# Design review: a minibinder for ribonuclease P protein component 2

The target is ribonuclease P protein component 2 from Archaeoglobales, a subunit of the enzyme that trims the 5′ end of precursor tRNA. Its binding site spans a helical surface, a neighbouring stretch of β-sheet and nearby loops. The binder has 88 residues and meets this site with its first two helices.

Target sequence: MKGLPPSLRRRYRYIAFEVISECKLNGSKLFEVFKETMLSLFGEMKPLGLELKYFDGRRGILRCYREALKDVKFGLNLVSNVENSRVVVVILGVGGTIKSCLRKFIGR

Starting binder: MSEEEKRRERIKKIAEEHVEALIEGDANFVVEKLKKAESEEEKKEIVELYIEAVEELNKSFAEFFKDHPEYGEKIKKIIEKIVKRLLQ

Co-folded model of the target and the binder:
Amino acid sequence: MKGLPPSLRRRYRYIAFEVISECKLNGSKLFEVFKETMLSLFGEMKPLGLELKYFDGRRGILRCYREALKDVKFGLNLVSNVENSRVVVVILGVGGTIKSCLRKFIGR
Amino acid sequence: MSEEEKRRERIKKIAEEHVEALIEGDANFVVEKLKKAESEEEKKEIVELYIEAVEELNKSFAEFFKDHPEYGEKIKKIIEKIVKRLLQ
């Protein structure tokens, strides 16, 4: 269905974050923990629109639906372990585009 | 009450029971990381990141649990105590 007006299309938000951890993390493993945490909190039927758009082992950008932003931020704050290692996820900020998040929060 | 509202109330109760333990666990981990830090600049960066993490947690909890402003005050006091300890 082409032609949905912009106001009716789903919009994304991009969460820039950094992880305090002992060692650099694997992005796939981190994203699995994010998804598992959100599933545990909100169930399978709540659409969150999650996608890990950038991760360099320490800093990253997580996509979600605009409507899910509050829920996803809450869930990120509850993440405590990845691969048997303690972590602290630090939300650096939120942007409307990946470019904006890279520039403002990652320094790219 | 809808199913989503019932789930939010269950999550709210779980978070209320465990938020202090989560913050204390994060703080203990940050203390261990500070012990391994190689410079005063690195130590300051770690502390600043942790403060931001707890401030964002507090803000996120306040938004999620609008009826419980006492969470914000409790978390802020815990942060202040832990930050003072880390900066000694």

All structures here are models, and every change in binding is judged by a computed score, not by experiment. Each variant carries a substitution in the binder and is compared with the reference, the best design up to that point.

## Glycine in place of Phe29

Phe29, on the binder's first helix, lies against the target's Ile20, Ser21 and Arg86. Glycine here is predicted to diminish binding. The variant has no reliable docked model, but losing the ring presumably leaves that surface uncovered, and glycine also tends to weaken helices.

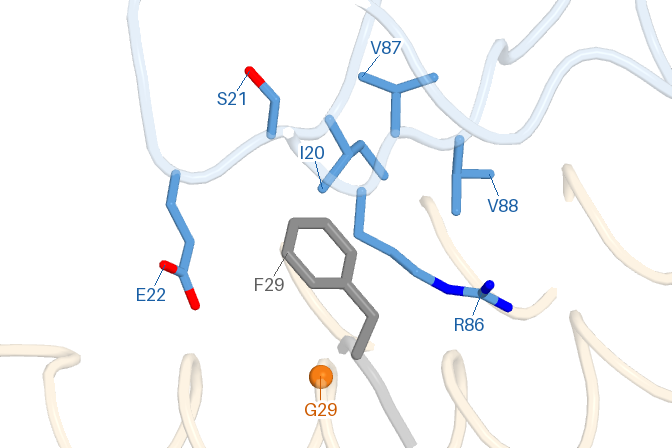
Glycine in place of Phe29 near the target's Ile20, Ser21 and Arg86, with the old side chain in gray, the new residue in orange and target residues in blue. These views use one predicted model apiece and draw its polar contacts as dashes; the description keeps to bonds found in a majority of the models.

## Tyrosine in place of Glu56

On the second helix, Glu56 forms a salt bridge with the target's Lys73 and touches its Ile91. Tyrosine is expected to hurt badly. Its placement is uncertain, though a bulky, rigid ring may not fit where a slender side chain does.

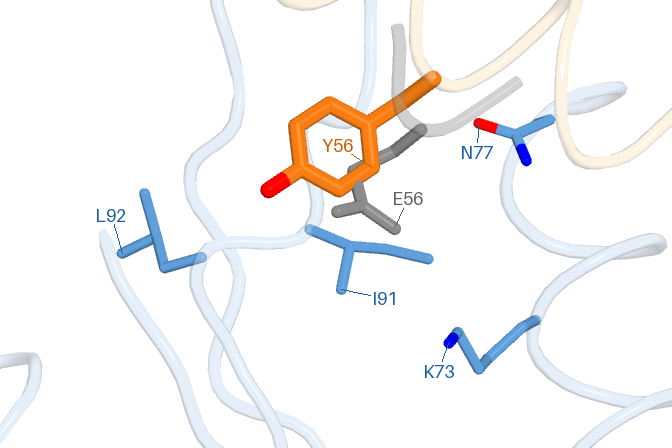
Tyrosine in place of Glu56, with the target's Lys73, Asn77, Ile91 and Leu92.

## Glutamate in place of Leu49

Leu49, also on the second helix, rests on the target's sheet at Glu18, Ile20 and Val90. By the score, the glutamate variant is far inferior, and no dependable complex emerges. An acid probably suits neither the two hydrophobic neighbours nor the negative charge of Glu18.

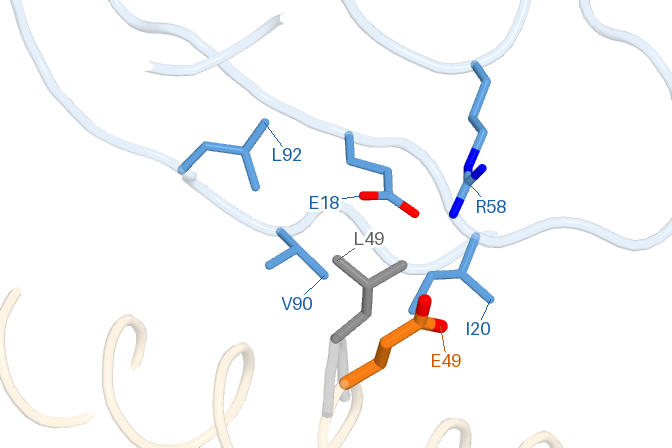
Glutamate in place of Leu49, with the target's Glu18, Ile20, Arg58, Val90 and Leu92.

## Glycine in place of Ala53

One turn further along, the methyl group of Ala53 meets the target's Val90. Glycine leaves predicted binding about the same and is not adopted. It only grazes Val90, and the binder's Ser60 loses a hydrogen bond to the backbone of the target's Phe74. Neither contact appears essential.

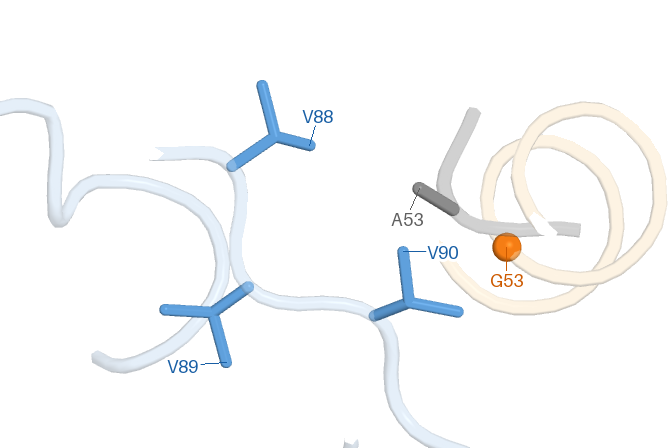
Glycine in place of Ala53, with the target's Val88, Val89 and Val90.

## Arginine in place of Phe61

Phe61, on the second helix, sits against Phe74 and Leu78 on the target's helical surface. Arginine is predicted to diminish binding sharply. The model cannot dock this variant with confidence, likely because a charge replaces an aromatic ring in a hydrophobic cluster.

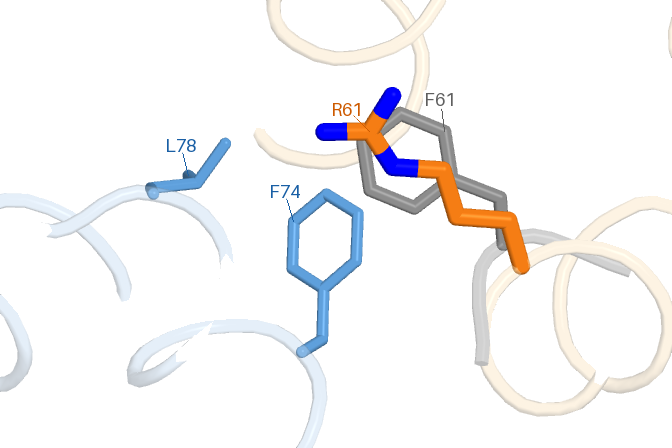
Arginine in place of Phe61, with the target's Phe74 and Leu78.

## Phenylalanine in place of Leu22

From the first helix, Leu22 touches the target's Leu78, while its backbone hydrogen-bonds to the target's Arg86. Phenylalanine is expected to hurt a great deal, and its binding mode is unresolved. Both residues are hydrophobic, so size or shape is the likelier problem.

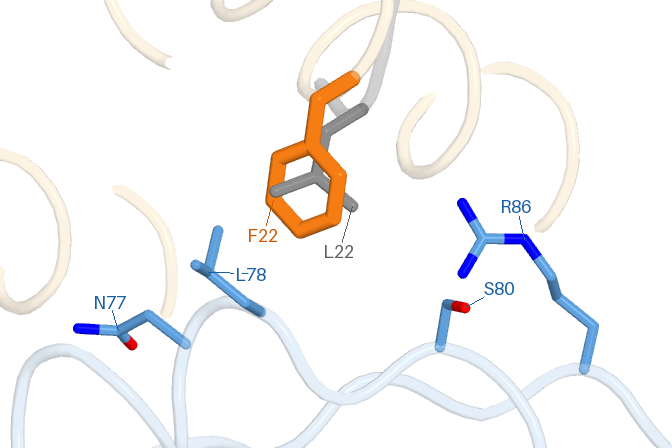
Phenylalanine in place of Leu22, with the target's Asn77, Leu78, Ser80 and Arg86.

## Proline in place of Phe61

This substitution again replaces the ring that covers the target's Phe74 and Leu78. The variant is far inferior by the score and has no trustworthy pose. Like arginine, proline gives up the aromatic packing, and with no amide hydrogen it may also distort the helix.

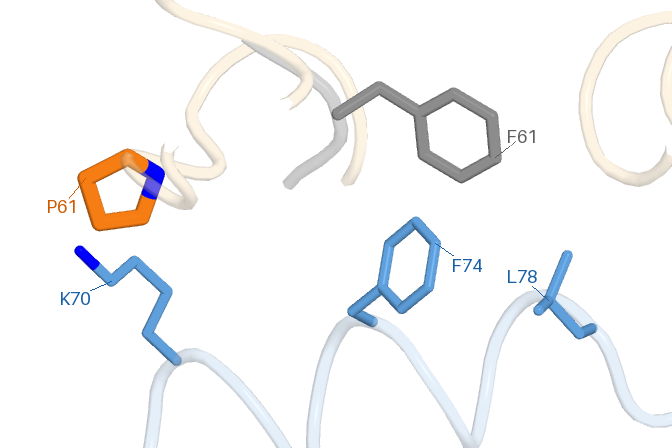
Proline in place of Phe61, laid onto the reference's pose, with the target's Lys70, Phe74 and Leu78.

## Glutamate in place of Phe29

Here an acid replaces the ring lying across the target's Ile20, Ser21 and Arg86. Predicted binding diminishes greatly, and the docking is unreliable. Any attraction to Arg86 seems unable to make up for the lost nonpolar surface.

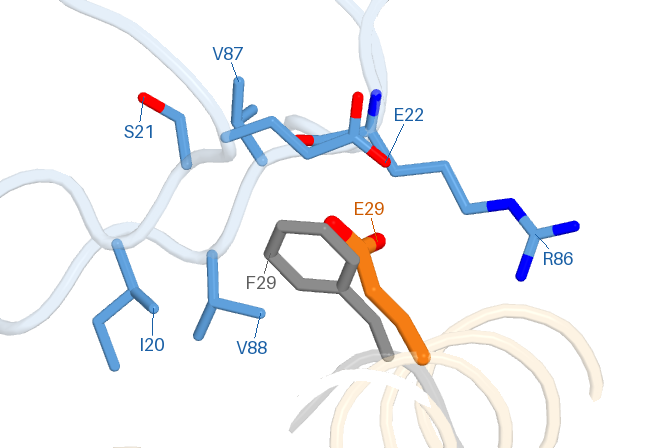
Glutamate in place of Phe29, with the target's Ile20, Ser21, Glu22, Arg86, Val87 and Val88.

## Glutamine in place of Arg7

Arg7, early in the first helix, leans on the target's Phe42 and brings a positive charge close to its Lys46. Glutamine is predicted to boost binding, and this variant becomes the reference. Gln7 hydrogen-bonds to the backbone of Phe42. The gain may come from that bond, from relief of the repulsion, or from both.

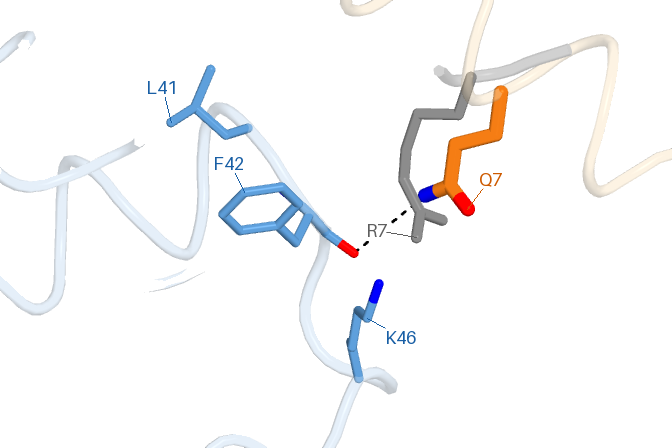
Glutamine in place of Arg7, with the target's Leu41, Phe42 and Lys46.

## Arginine in place of Glu52

Glu52, on the second helix, contacts only the target's Val90. Arginine is expected to help and is carried forward alongside Gln7.

Arg52 keeps the Val90 contact, extends onto the target's Leu92 and hydrogen-bonds to the backbone of Ile91 and Leu92. Arginine probably suits this strand because its long stem can cover nonpolar side chains while its tip donates hydrogen bonds to carbonyls, which glutamate cannot do. Elsewhere, the binder's Arg10 gains a hydrogen bond to the target's Leu41 backbone, and the binder's Ser60 gains one to the target's Asn77. The binder's Leu49 slips off Val90.

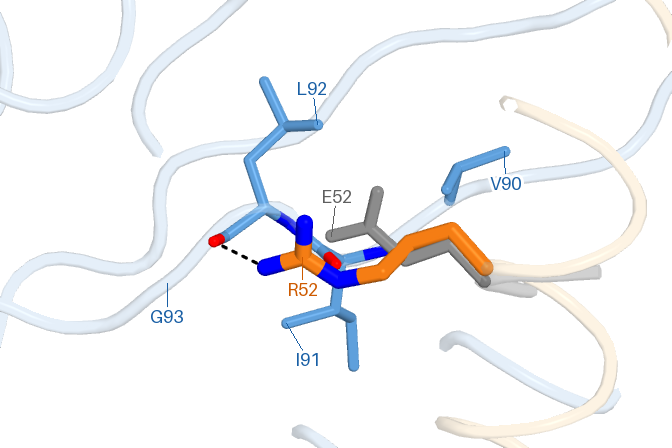
Arginine in place of Glu52, with the target's Val90, Ile91, Leu92 and Gly93.

## Phenylalanine in place of Tyr50

Tyr50, on the second helix, only brushes the target's Ile20. Removing its hydroxyl is neutral by the score, so tyrosine stays. Phe50 is just as peripheral, which may explain the result, although the binder's Leu49 regains contact with the target's Val90.

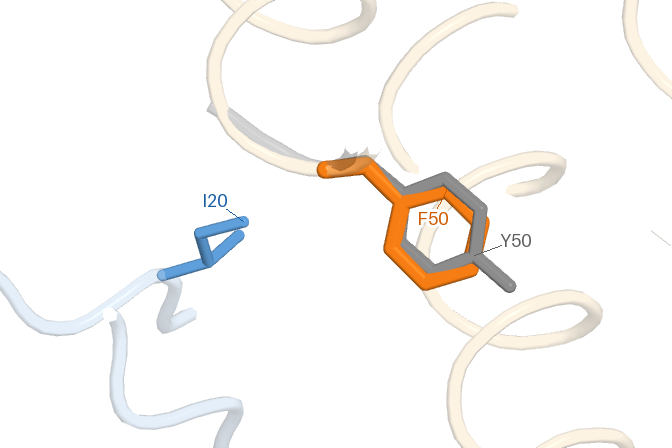
Phenylalanine in place of Tyr50, with the target's Ile20.

## Methionine in place of Leu57

Leu57 lies against the target's Asn77 from the second helix. The methionine variant is superior by the score and becomes the reference, retaining Gln7 and Arg52.

Met57 touches the same residue, so the visible differences lie elsewhere. The binder's Leu49, Ser60 and Phe61 gain contacts with the target's Val90, Lys73 and Asn77 respectively, while the binder's Ile11 leaves the target's Leu41. A flexible, unbranched side chain may let the second helix settle more closely.

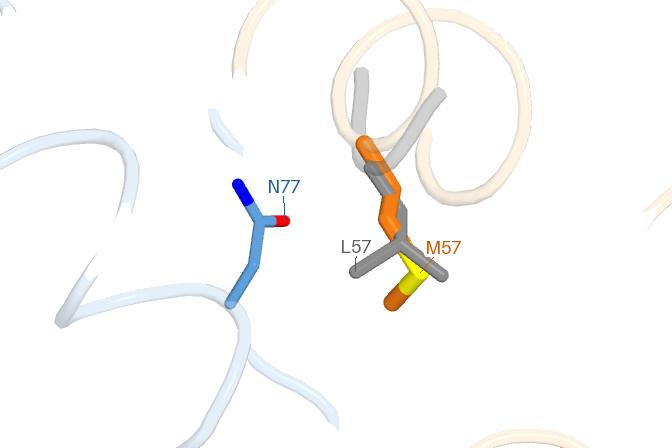
Methionine in place of Leu57, with the target's Asn77.

## Valine in place of Phe29

In this reference, Phe29 spans the target's Ile20, Ser21, Glu22 and Arg86. Valine is expected to hurt considerably. It keeps Ile20 and Arg86 and picks up the target's Val88, but no longer reaches Ser21 or Glu22. The binder's Ser60 also comes off the target's Lys73. Together with glycine and glutamate, this suggests that the position needs a broad ring, and that hydrophobicity alone is not enough.

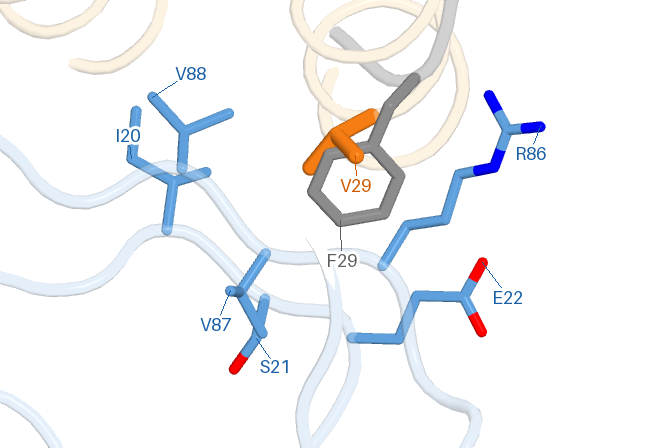
Valine in place of Phe29, with the target's Ile20, Ser21, Glu22, Arg86, Val87 and Val88.

## Valine in place of Asn58

Asn58, on the second helix, has no consistent partner on the target. Predicted binding is essentially unchanged with valine, and the reference stands. Val58 likewise stays clear of the target, and the loss of contact between the binder's Phe61 and the target's Asn77 seems to cost little.

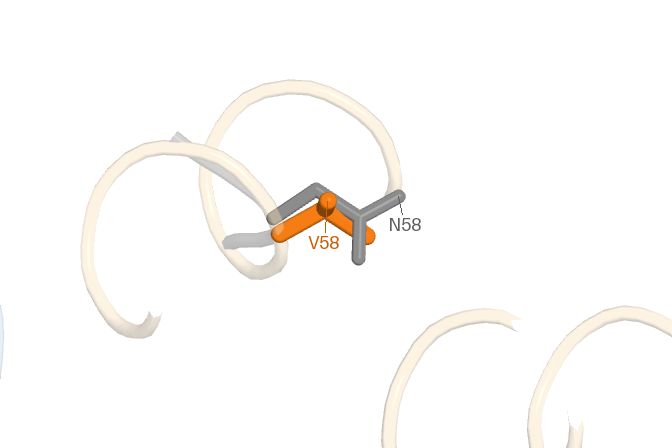
Valine in place of Asn58, with no target residue close enough to draw.

## Threonine in place of Asp26

Asp26, on the first helix, forms a salt bridge with the target's Arg86 and touches its Val88. Threonine is predicted to diminish binding severely. It keeps the Val88 contact but loses the salt bridge, the most likely cause. Other shifts do not compensate: the binder's Phe29 reaches Val88, and its Ser60 trades contact with the target's Lys73 for a hydrogen bond to the Phe74 backbone.

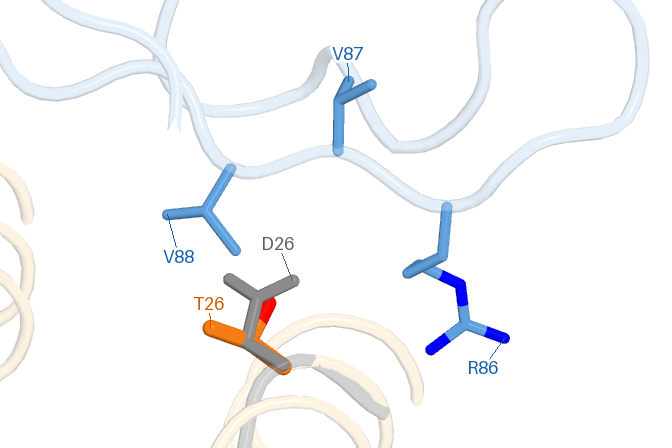
Threonine in place of Asp26, with the target's Arg86, Val87 and Val88.

## Glutamate in place of Lys66

Lys66, in the loop after the second helix, sits near the like-charged Lys70 of the target. Reversing its charge is expected neither to help nor to hurt, and lysine is retained. Glu66 does form a salt bridge with Lys70, but such a pair at the rim may be worth little when water competes for both partners.

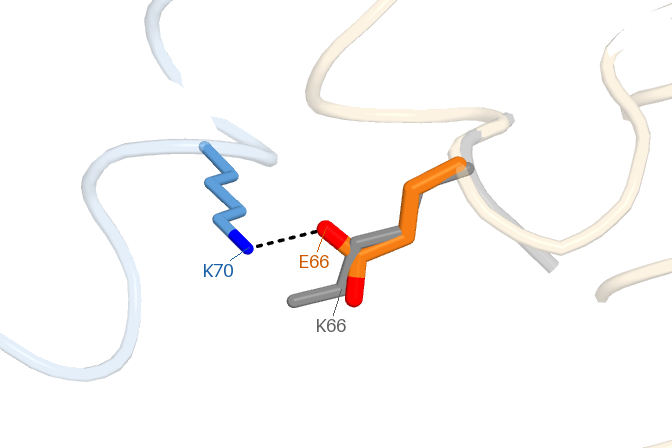
Glutamate in place of Lys66, with the target's Lys70.

## Glutamine in place of Glu56

Glu56 still touches the target's Ile91 in this reference, but no longer pairs with its Lys73. The glutamine variant is level by the score and is not kept. Gln56 preserves the Ile91 contact. Set beside the tyrosine result on the starting design, this suggests that shape matters more than charge here.

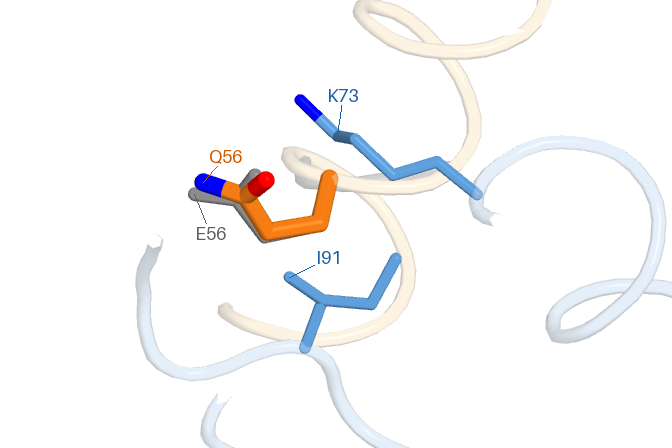
Glutamine in place of Glu56, with the target's Lys73 and Ile91.

## Threonine in place of Gly25

Gly25, on the first helix, makes only glancing contact with the target's Arg86. Threonine is expected to hurt. It presses against Arg86, while the binder's Leu22 loses its backbone hydrogen bond to that residue and the binder's Phe61 leaves the target's Leu78. The added side chain probably acts as a wedge where the helix needs to approach closely.

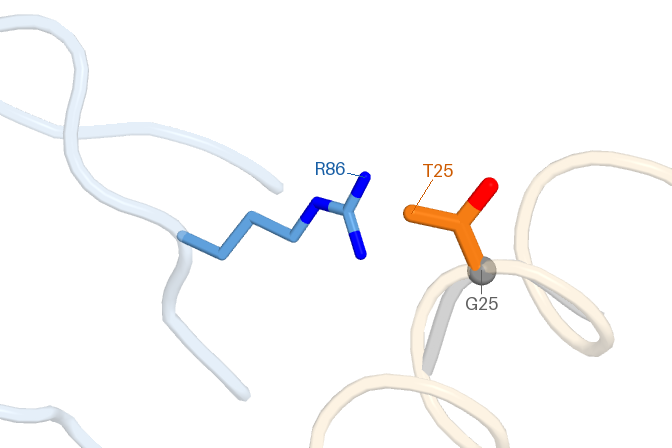
Threonine in place of Gly25, with the target's Arg86.

## Phenylalanine in place of Leu22, with Gln7, Arg52 and Met57

Leu22 still contacts the target's Leu78 and bonds to its Arg86 through the backbone. On this background, the phenylalanine variant is inferior by the score, though by less than on the starting design. Phe22 keeps both interactions and adds the target's Ser80, but the binder's Phe61 loses Leu78. The larger ring may crowd a surface that the two binder residues otherwise share.

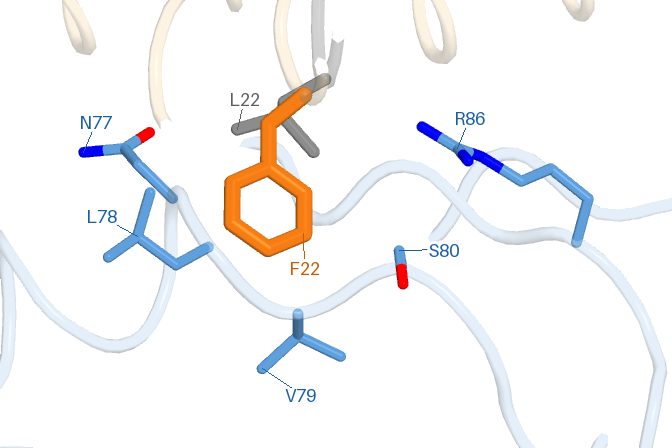
Phenylalanine in place of Leu22, with the target's Asn77, Leu78, Val79, Ser80 and Arg86.

## The resulting design

The best design has glutamine in place of Arg7, arginine in place of Glu52 and methionine in place of Leu57. It is far superior to the starting binder by the score, and its interface is predicted with confidence.

Final binder: MSEEEKQRERIKKIAEEHVEALIEGDANFVVEKLKKAESEEEKKEIVELYIRAVEEMNKSFAEFFKDHPEYGEKIKKIIEKIVKRLLQ

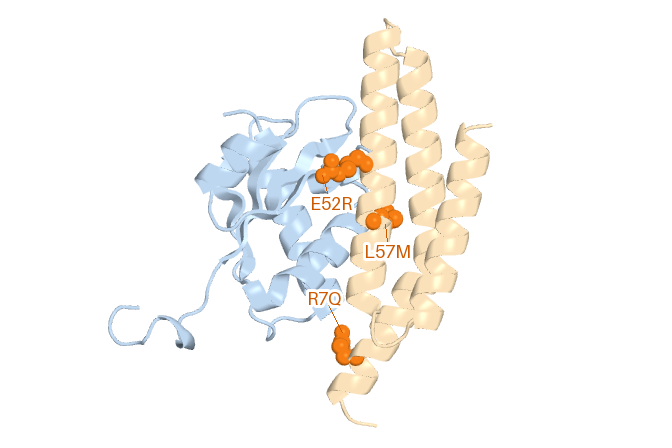
The final complex, with the target in pale blue, the binder in pale orange and the side chains that differ from the start as orange spheres.

## What the target wants from a binder

The predictions favor hydrophobic cover on both parts of the site. On the helical surface, the binder's Phe61 and Leu22 share the target's Leu78, with an aromatic ring preferred at 61 and leucine over phenylalanine at 22. The binder's Ile11, Phe64 and Phe65 join Phe61 around the target's Phe74, though these three are untested. On the sheet side, the binder does best with a broad ring at 29 and a nonpolar residue at 49, both over the target's Ile20.

Among polar contacts, the models favor an acid at binder position 26 for the target's Arg86, with glycine at 25 leaving room. They also favor arginine at 52 to reach the target's Leu92 backbone, neutral glutamine at 7 near its Lys46, and flexible methionine at 57 against its Asn77. Binder positions 50, 53, 58 and 66 tolerate the changes tried, as does 56 when its size is preserved.

The predictions argue against charges at binder positions 29, 49 and 61, a smaller side chain at 29, proline at 61, and added bulk at 22, 25 or 56. A new contact is of little value in these models if it displaces the packing around it.